# Antibody Replacements at the Surface of the Zinc Uptake Regulation Protein

Target, the zinc uptake regulation protein: MTTAPLGGSNTAPVRGRSTRQRAAVAAALDEVDEFRSAQELHDMLKHRGDSVGLTTVYRTLQSLADAGEVDVLRTSDGESVYRRCSSGDHHHHLVCRVCGKAVEVEGPAVEKWAESIASQHGYVNVAHTVEIFGTCESCAASPAP

Starting antibody Fv, with heavy chain (HC) and light chain (LC) each numbered sequentially: VH: QVQLQESGPGLVKPSETLSLTCTVSGFSLRNSLIHWVRQAPGKGLEWLGVIDPRGNADYNTPFTSRLTISVDTSKNQFSLKLSSVTAADTAVYYCARSELGYFDHWGQGTLVTVSS VL: EIVLTQSPDFQSVTPKEKVTITCRASQSVSRYLHWYQQKPDQSPKLLIKHASTLQSGIPSRFSGSGSGTDFTLTINSLEAEDAATYYCQQIDDDLLTFGQGTKLEIK

In silico complex, binder last:
């Protein structure tokens, strides 16, 4: 096997399997506006005919999250769920714990409350996260498991 | 805390189907993958396949026609069936857990001997 | 399929020596290479994950390095209990593979 194109000082990186696999996972994330587990994303890829393996999906999602390309939330039962980043702004999500549908919400009152509490205790440069988990209307109409 | 335990018959006749069960406890299945790995006597480790709790499975290429991995989440059990076995399938069979593609917990393994 | 080739296959070693085991991948696996120790009649045990991160509970004499195709497991002051077979394993592929193993024995 010759790898001469890879060895030069001016050679472009060879497009590898991880680049193709990263693109496939990102594309699957772009198809939905819902938070999805790694297992659900793998199922979507399998139904599309993509050959990305289970462990590769998990690893790719972690890589995308580390790069800031996907949002990661942890559900109340400890599952990690992923969605394509929709904005760089600090936003809150209303998330269905059953189907993962998410709505970005603005909460000026929550923002003011967080700032007030921080100020009352003398904190500066504060950050916060607020996610609201519930059951959406369509999922609430379904039989319990 | 985390436990995986393989079980099944220790002797299987040639041409029959090898069936094993991995019973798991002490961790959430939701983000976990269960793998099957075998080791022929005196040989190295050979990955057989992986399954998630929803039943999605991937198999190592040589086994795609003979191997089925399945799950029963109500029993915390993962199963392996390998059809048309020969002496070359004699091995210790392990189940192992991963979340990020490394195996942080392994079962003790169970020896399966294929012999008439 | 990504082939992992370990070197050496076998090494007779003296306690307190530094031991180096290598693993070469046929294609880049980035940092997704892991090391296991297997003592006779035991299950494998994870030593090093993601090339260089020591697993909880593993003695600090073990270390890992490398990225891409060339990886090294180092035992800085060998103990007698480190006599075992060592395997590398990759996860930057649709298929998971192991190296063929490196057996260390005490002289």
């Amino acid at each position: 096997m010759t790898t001469a194109p890879l060895g030069g000082s001016n050679t472009a990186p060879v497009r590898g399997r991880s680049t193709r696999q990263r693109a496939a996972v990102a594309a699957a994330l772009d198809e939905v506006d819902e938070f999805r587990s790694a297992q659900e994303l793998h199922d979507m890829l399998k139904h599309r005919g993509d050959s990305v393996g289970l462990t590769t999906v998990y690893r790719t999602l972690q890589s995308l999250a580390d790069a800031g390309e996907v949002d990661v939330l942890r559900t109340s039962d400890g599952e990690s769920v992923y969605r394509r980043c929709s904005s760089g702004d600090h936003h809150h999500h209303l998330v269905c714990r059953v189907c993962g549908k998410a709505v970005e919400v603005e909460g000026p009152a929550v923002e003011k409350w967080a700032e007030s509490i921080a100020s009352q205790h003398g904190y500066v440069n504060v950050a916060h996260t607020v996610e609201i988990f519930g059951t959406c209307e369509s999922c609430a109409a379904s039989p319990a498991p | 805390q985390v436990q995986l335990q393989e079980s099944g018959p220790g002797l299987v006749k040639p041409s029959e189907t090898l069936s094993l069960t991995c019973t798991v406890s002490g961790f959430s299945l939701r983000n976990s993958l269960i793998h099957w790995v075998r080791q022929a006597p005196g040989k190295g480790l050979e990955w057989l396949g992986v399954i998630d709790p929803r039943g999605n499975a991937d198999y190592n290429t040589p086994f795609t026609s003979r191997l089925t991995i399945s799950v029963d989440t109500s029993k915390n059990q993962f199963s392996l069936k390998l059809s048309s076995v020969t002496a070359a399938d004699t091995a210790v069979y392990y189940c192992a857990r991963s979340e990020l593609g490394y195996f942080d917990h392994w079962g003790q393994g169970t020896l399966v001997t294929v012999s008439s | 399929e990504i082939v992992l080739t370990q070197s050496p296959d076998f090494q007779s070693v003296t306690p307190k020596e530094k031991v180096t085991i290598t693993c070469r991948a046929s294609q880049s696996v980035s940092r997704y290479l892991h090391w296991y120790q297997q003592k006779p009649d035991q299950s494998p045990k994870l030593l090093i994950k993601h090339a260089s991160t020591l697993q909880s509970g593993i003695p600090s004499r073990f270390s890992g390095s490398g990225s891409g195709t060339d990886f090294t497991l180092t035992i800085n002051s060998l103990e007698a209990e480190d006599a075992a077979t060592y395997y590398c394993q990759q996860i930057d592929d649709d298929l998971l593979t192991f190296g063929q193993g490196t057996k260390l024995e005490i002289k």

All structures and binding outcomes here are computed predictions, and none has been measured.

## Step 1: HC L29F

Q: HC L29, in CDR-H1, only grazes target Q39. What does the bulkier HC L29F do?

A: It ties with the starting design in silico, so the start remains the incumbent, or best design so far. HC F29 makes no lasting target contact, which suggests that the ring adds nothing to the interface.

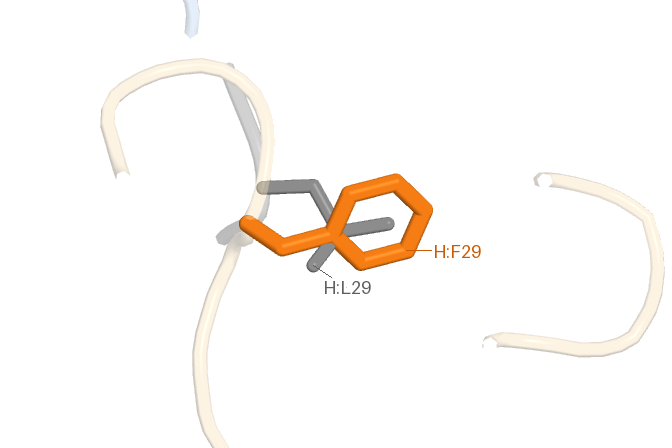
HC L29F, with the old binder laid onto the new pose, the old side chain gray and the new one orange; target residues, blue in close-ups, are too distant to be drawn here. Throughout, dashed lines are the polar contacts of just the one model drawn; the text counts only contacts that most of the models share.

## Step 2: HC R54E

Q: HC R54, in CDR-H2, rests against target Q39 and forms a salt bridge with target E40. How does HC R54E fare?

A: The calculation disfavors it, and the incumbent stays. No reliable pose emerges, so the new contacts are unknown. A likely cause is that glutamate turns attraction to target E40 into repulsion.

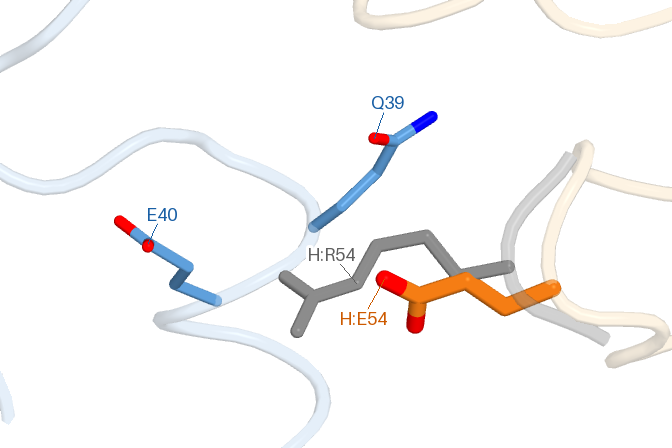
HC R54E with target Q39 and E40.

## Step 3: LC D94S + LC L96V

Q: In CDR-L3, LC D94 hydrogen-bonds to the backbone of target G53, while LC L96 has no consistent target partner. What follows from LC D94S + LC L96V?

A: The pair underperforms in silico and is dropped. The variant cannot be placed on the target with confidence. Shortening both side chains may loosen the loop's fit, but neither replacement can be blamed individually.

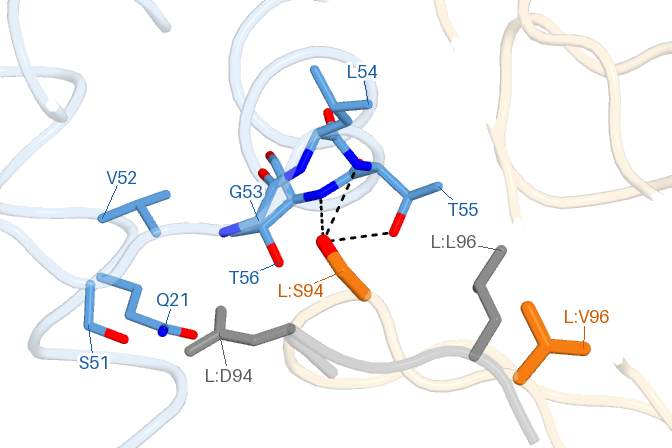
LC D94S + LC L96V with target Q21 and S51 through T56.

## Step 4: HC N31D + HC P53S

Q: HC N31, in CDR-H1, hydrogen-bonds to the target G78 backbone and touches target E79. HC P53, in CDR-H2, lies against target Q39. How does HC N31D + HC P53S compare?

A: The calculation rates it about level with the incumbent, which stays. HC D31 forms a salt bridge with target R74 and hydrogen bonds to the backbone and side chain of target S80, while HC S53 hydrogen-bonds to target Q39. These bonds may merely repay the loss of the old contacts and the cost of stripping water from polar groups.

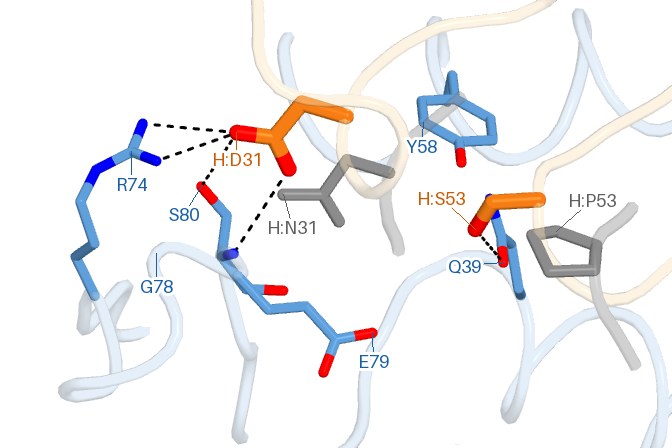
HC N31D + HC P53S with target Q39, Y58, R74 and G78 through S80.

## Step 5: HC I51L + HC N56P

Q: In CDR-H2, HC I51 brushes target L54, and HC N56 lightly touches target H42, D43, K46 and L54. What is the effect of HC I51L + HC N56P?

A: It underperforms by a wide margin in silico and is discarded. There is no trustworthy pose to inspect. Proline restricts the backbone and lacks asparagine's hydrogen-bonding amide, so it may disrupt the loop, though the leucine could also contribute.

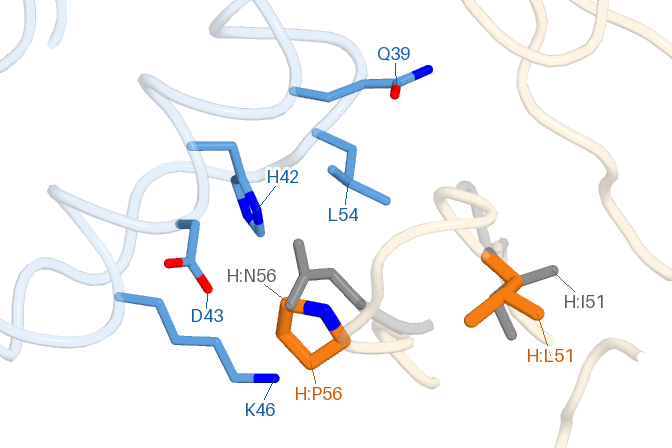
HC I51L + HC N56P, laid onto the earlier design's pose, with target Q39, H42, D43, K46 and L54.

## Step 6: HC S28I + HC L100Y

Q: HC S28, in CDR-H1, has no stable target contact, and HC L100, in CDR-H3, leans on target Q62. Where does HC S28I + HC L100Y rank?

A: It outperforms the incumbent in silico and takes its place. HC I28 settles against target G78, and HC Y100 both touches and hydrogen-bonds to target Q62. Elsewhere, HC N31 gains a hydrogen bond to target S80, and HC D58 gains packing against target L54. Tyrosine's hydroxyl suits a glutamine partner, and isoleucine can cover the exposed backbone at a glycine, so either or both may help.

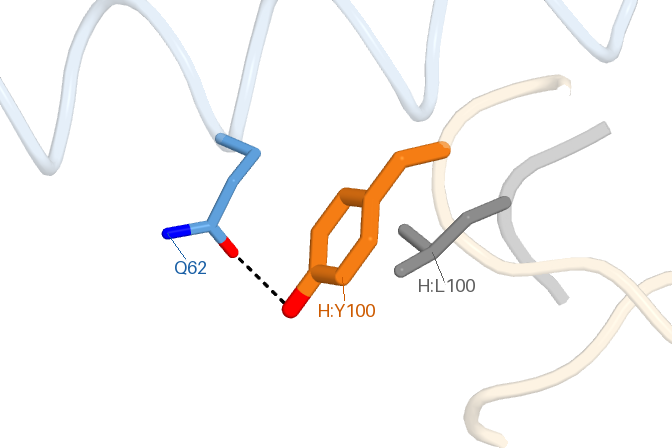
HC L100Y with target Q62.

## Step 7: HC D52N

Q: HC D52, in CDR-H2, sits against target Q39 and L54. What happens when HC D52N removes its charge?

A: The calculation favors the replacement, making this the new incumbent. HC N52 keeps the contact with target L54. A backbone hydrogen bond to target Q39 now comes from HC R54 instead of HC R30, and HC N31 loses its bond to the target S80 side chain. A neutral amide is probably easier to bury beside leucine than a carboxylate is.

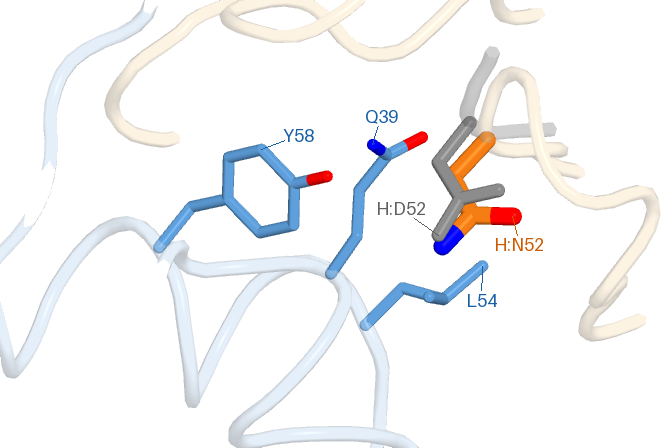
HC D52N with target Q39, L54 and Y58.

## Step 8: HC R30T + HC N31S

Q: HC R30, in CDR-H1, touches target Q39 and E79 and forms salt bridges with target D77 and E79. HC N31 also touches target E79 and hydrogen-bonds to the target backbone at G78 and S80. How does HC R30T + HC N31S do?

A: It underperforms in silico, leaving the incumbent in place. HC T30 retains only packing against target E79, and HC S31 makes only glancing contacts. The lost salt bridges and hydrogen bonds plausibly explain the decline, though their shares cannot be separated.

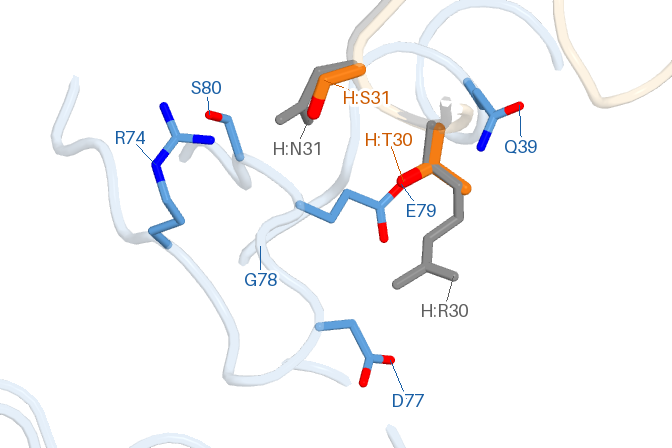
HC R30T + HC N31S with target Q39, R74 and D77 through S80.

## Step 9: HC I28S + HC N31S

Q: HC I28 covers target G78, while HC N31 engages target G78, E79 and S80. What comes of HC I28S + HC N31S?

A: This pair is disfavored by the calculation and set aside. HC S28 hydrogen-bonds to the target D77 backbone, and HC S31 touches target E79 without asparagine's hydrogen bonds. The backbone bond to target Q39 shifts from HC R54 back to HC R30. Steps 8 and 9 share HC N31S, suggesting that serine is too short there, although neither tests it alone.

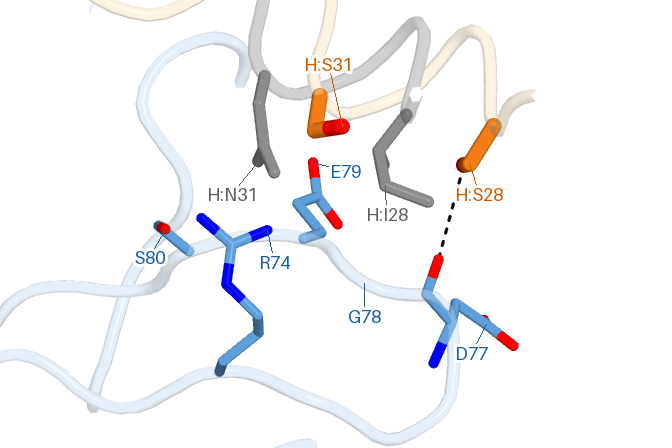
HC I28S + HC N31S with target R74 and D77 through S80.

## Step 10: LC S28Y

Q: LC S28, in CDR-L1, has no persistent contact with the target. Does LC S28Y change the ranking?

A: The result is about even in silico, and serine stays. LC Y28 only skims target R15, probably too lightly to matter.

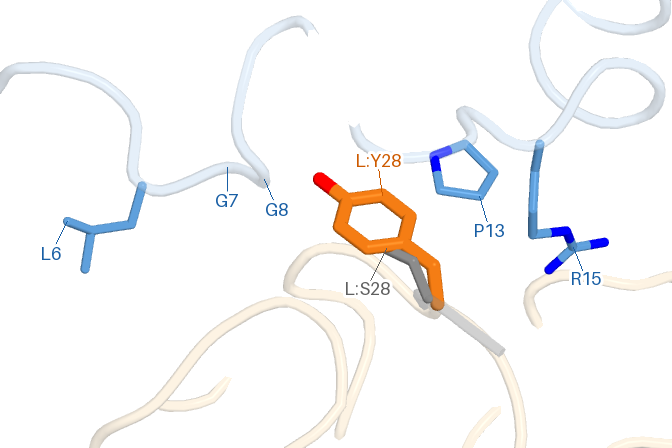
LC S28Y with target L6, G7, G8, P13 and R15.

## Step 11: HC P53A + LC D94T

Q: HC P53 rests on target Q39, and LC D94 hydrogen-bonds to the target G53 backbone. What does HC P53A + LC D94T bring?

A: Favored by the calculation, it becomes the incumbent. HC A53 scarcely reaches target Q39, and LC T94 packs against target G53 without the old bond. The gains appear nearby: LC I91 packs against target R59, while LC D92 hydrogen-bonds to target S18 and, through its own backbone, to target R59. CDR-L3 may be better seated, but neither replacement can take sole credit.

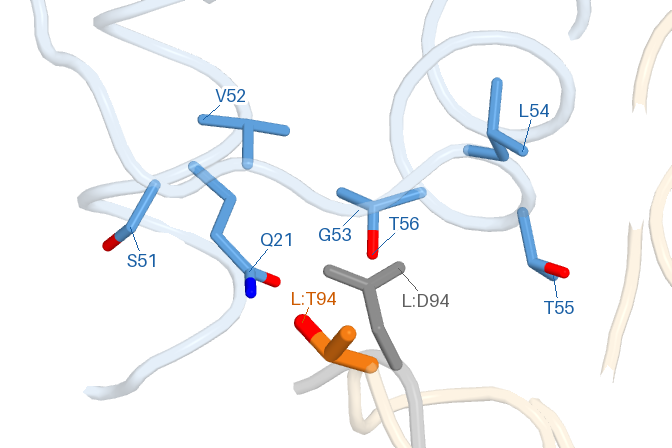
LC D94T with target Q21 and S51 through T56.

## Step 12: HC Y100E

Q: HC Y100 lies against target Q62 and hydrogen-bonds to it. How does HC Y100E compare?

A: The calculation has no clear preference, so tyrosine is retained. HC E100 keeps the packing but loses the hydrogen bond, which suggests that this bond contributes little to predicted binding.

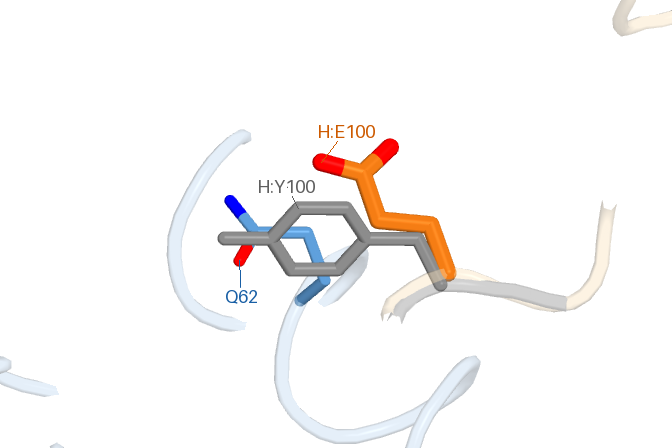
HC Y100E with target Q62.

## Step 13: HC L33I

Q: HC L33, in CDR-H1, nestles against target L54 and Y58. What happens when HC L33I moves the side chain's branch point?

A: It roughly matches the incumbent in silico and is not adopted. HC I33 contacts target T55 and Y58, while HC D58 loses its packing against target L54. This patch seems to accept either aliphatic shape.

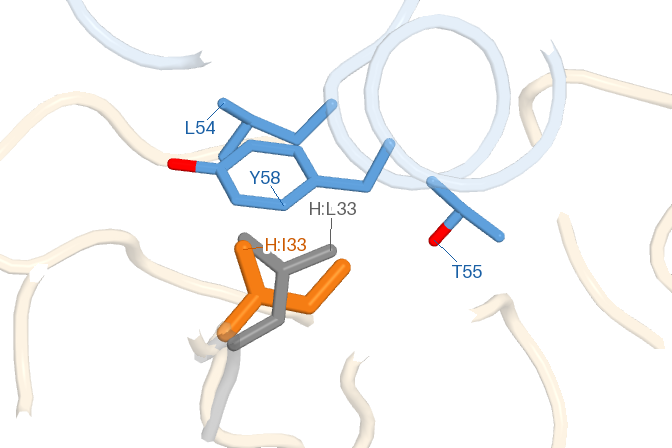
HC L33I with target L54, T55 and Y58.

## Step 14: HC S32M + LC Y32W

Q: HC S32, in CDR-H1, grazes target Y58. LC Y32, in CDR-L1, packs against and hydrogen-bonds to target R59. How does HC S32M + LC Y32W fare?

A: It is neither favored nor disfavored by the calculation, and the incumbent holds. HC M32 still hardly meets target Y58. LC W32 loses the hydrogen bond but spans target R59 and S63, so broader packing may compensate.

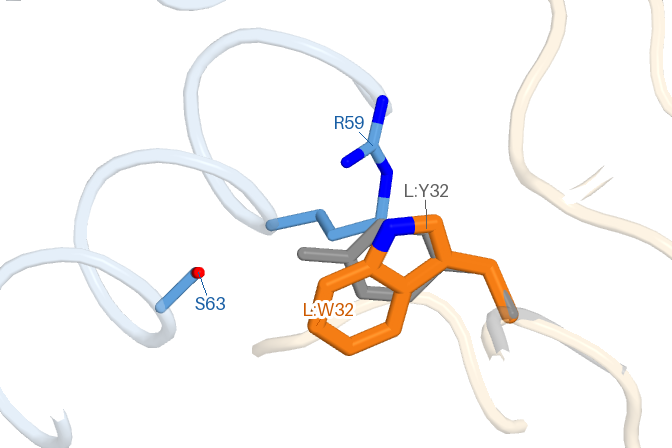
LC Y32W, with the old binder laid onto the new pose, beside target R59 and S63.

## Step 15: HC I28K + LC D93Q

Q: HC I28 sits on target G78, and LC D93, in CDR-L3, lightly touches target R17 and T56. What results from HC I28K + LC D93Q?

A: The calculation strongly disfavors it, and both replacements are dropped. HC K28 only brushes target D77 and G78. LC Q93 packs against target Q21 and hydrogen-bonds through its backbone to target T56. Losing the isoleucine's packing and a negative charge near target R17 may both hurt, but the contacts do not explain so large a drop.

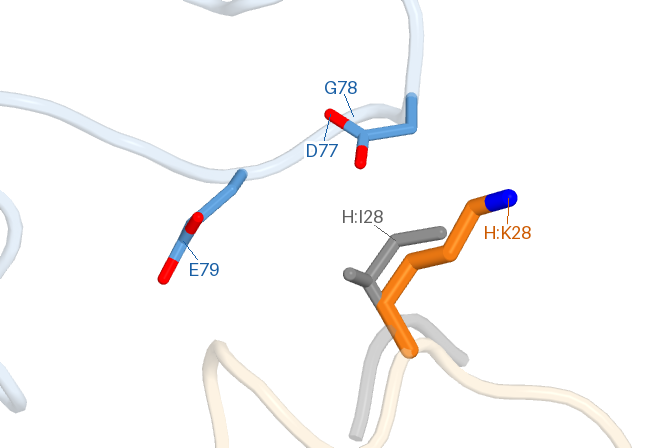
HC I28K with target D77, G78 and E79.

## Step 16: LC L96F

Q: In the incumbent, LC L96 rests against target T55. What does LC L96F do?

A: It underperforms in silico, so leucine stays. LC F96 still contacts target T55, and LC D93 gains hydrogen bonds to target Q21 and T56. However, HC V50 loses contact with target L54, and LC Q27 and LC S28 lose their hydrogen bonds to target R17. The larger ring may push the interface out of register.

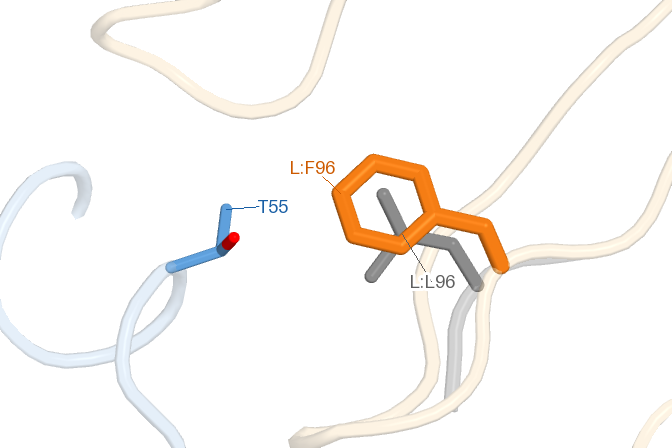
LC L96F with target T55.

## The overall best design

The incumbent from step 11 ranks highest and far outperforms the start in silico. It carries HC S28I + HC D52N + HC P53A + HC L100Y + LC D94T, and its interface is predicted with confidence.

Its sequence: VH: QVQLQESGPGLVKPSETLSLTCTVSGFILRNSLIHWVRQAPGKGLEWLGVINARGNADYNTPFTSRLTISVDTSKNQFSLKLSSVTAADTAVYYCARSEYGYFDHWGQGTLVTVSS VL: EIVLTQSPDFQSVTPKEKVTITCRASQSVSRYLHWYQQKPDQSPKLLIKHASTLQSGIPSRFSGSGSGTDFTLTINSLEAEDAATYYCQQIDDTLLTFGQGTKLEIK

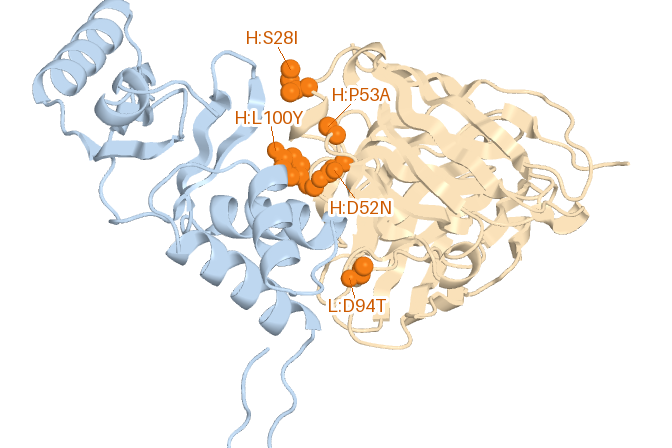
The whole final complex, with the target pale blue, the binder pale orange and side chains that differ from the start as orange spheres.

## What this target wants from a binder

The predictions favor matching charges. HC R30 pairs with target D77 and E79, and HC R54 with target D43 (E40 in the starting design). Acidic LC D92 meets target R17 and R59, although that position is never varied.

Around target L54, T55 and Y58, they favor mostly uncharged side chains of moderate size: leucine or isoleucine at HC 33, asparagine over aspartate at HC 52, and leucine over phenylalanine at LC 96. Amides supply hydrogen bonds, from HC N31 to the target G78 and S80 backbone and from HC N56 to target D43 and K46. Hydrophobic HC I28, small HC A53 and neutral LC T94 are each favored only as part of a pair. There is latitude at HC 100, which accepts tyrosine or glutamate, and apparently at LC 32, where tyrosine or tryptophan covers target R59.

The predictions argue against an acid at HC 54, a bulky ring at LC 96, LC D94S + LC L96V and both pairs containing HC N31S. They weigh most heavily against HC I51L + HC N56P and HC I28K + LC D93Q.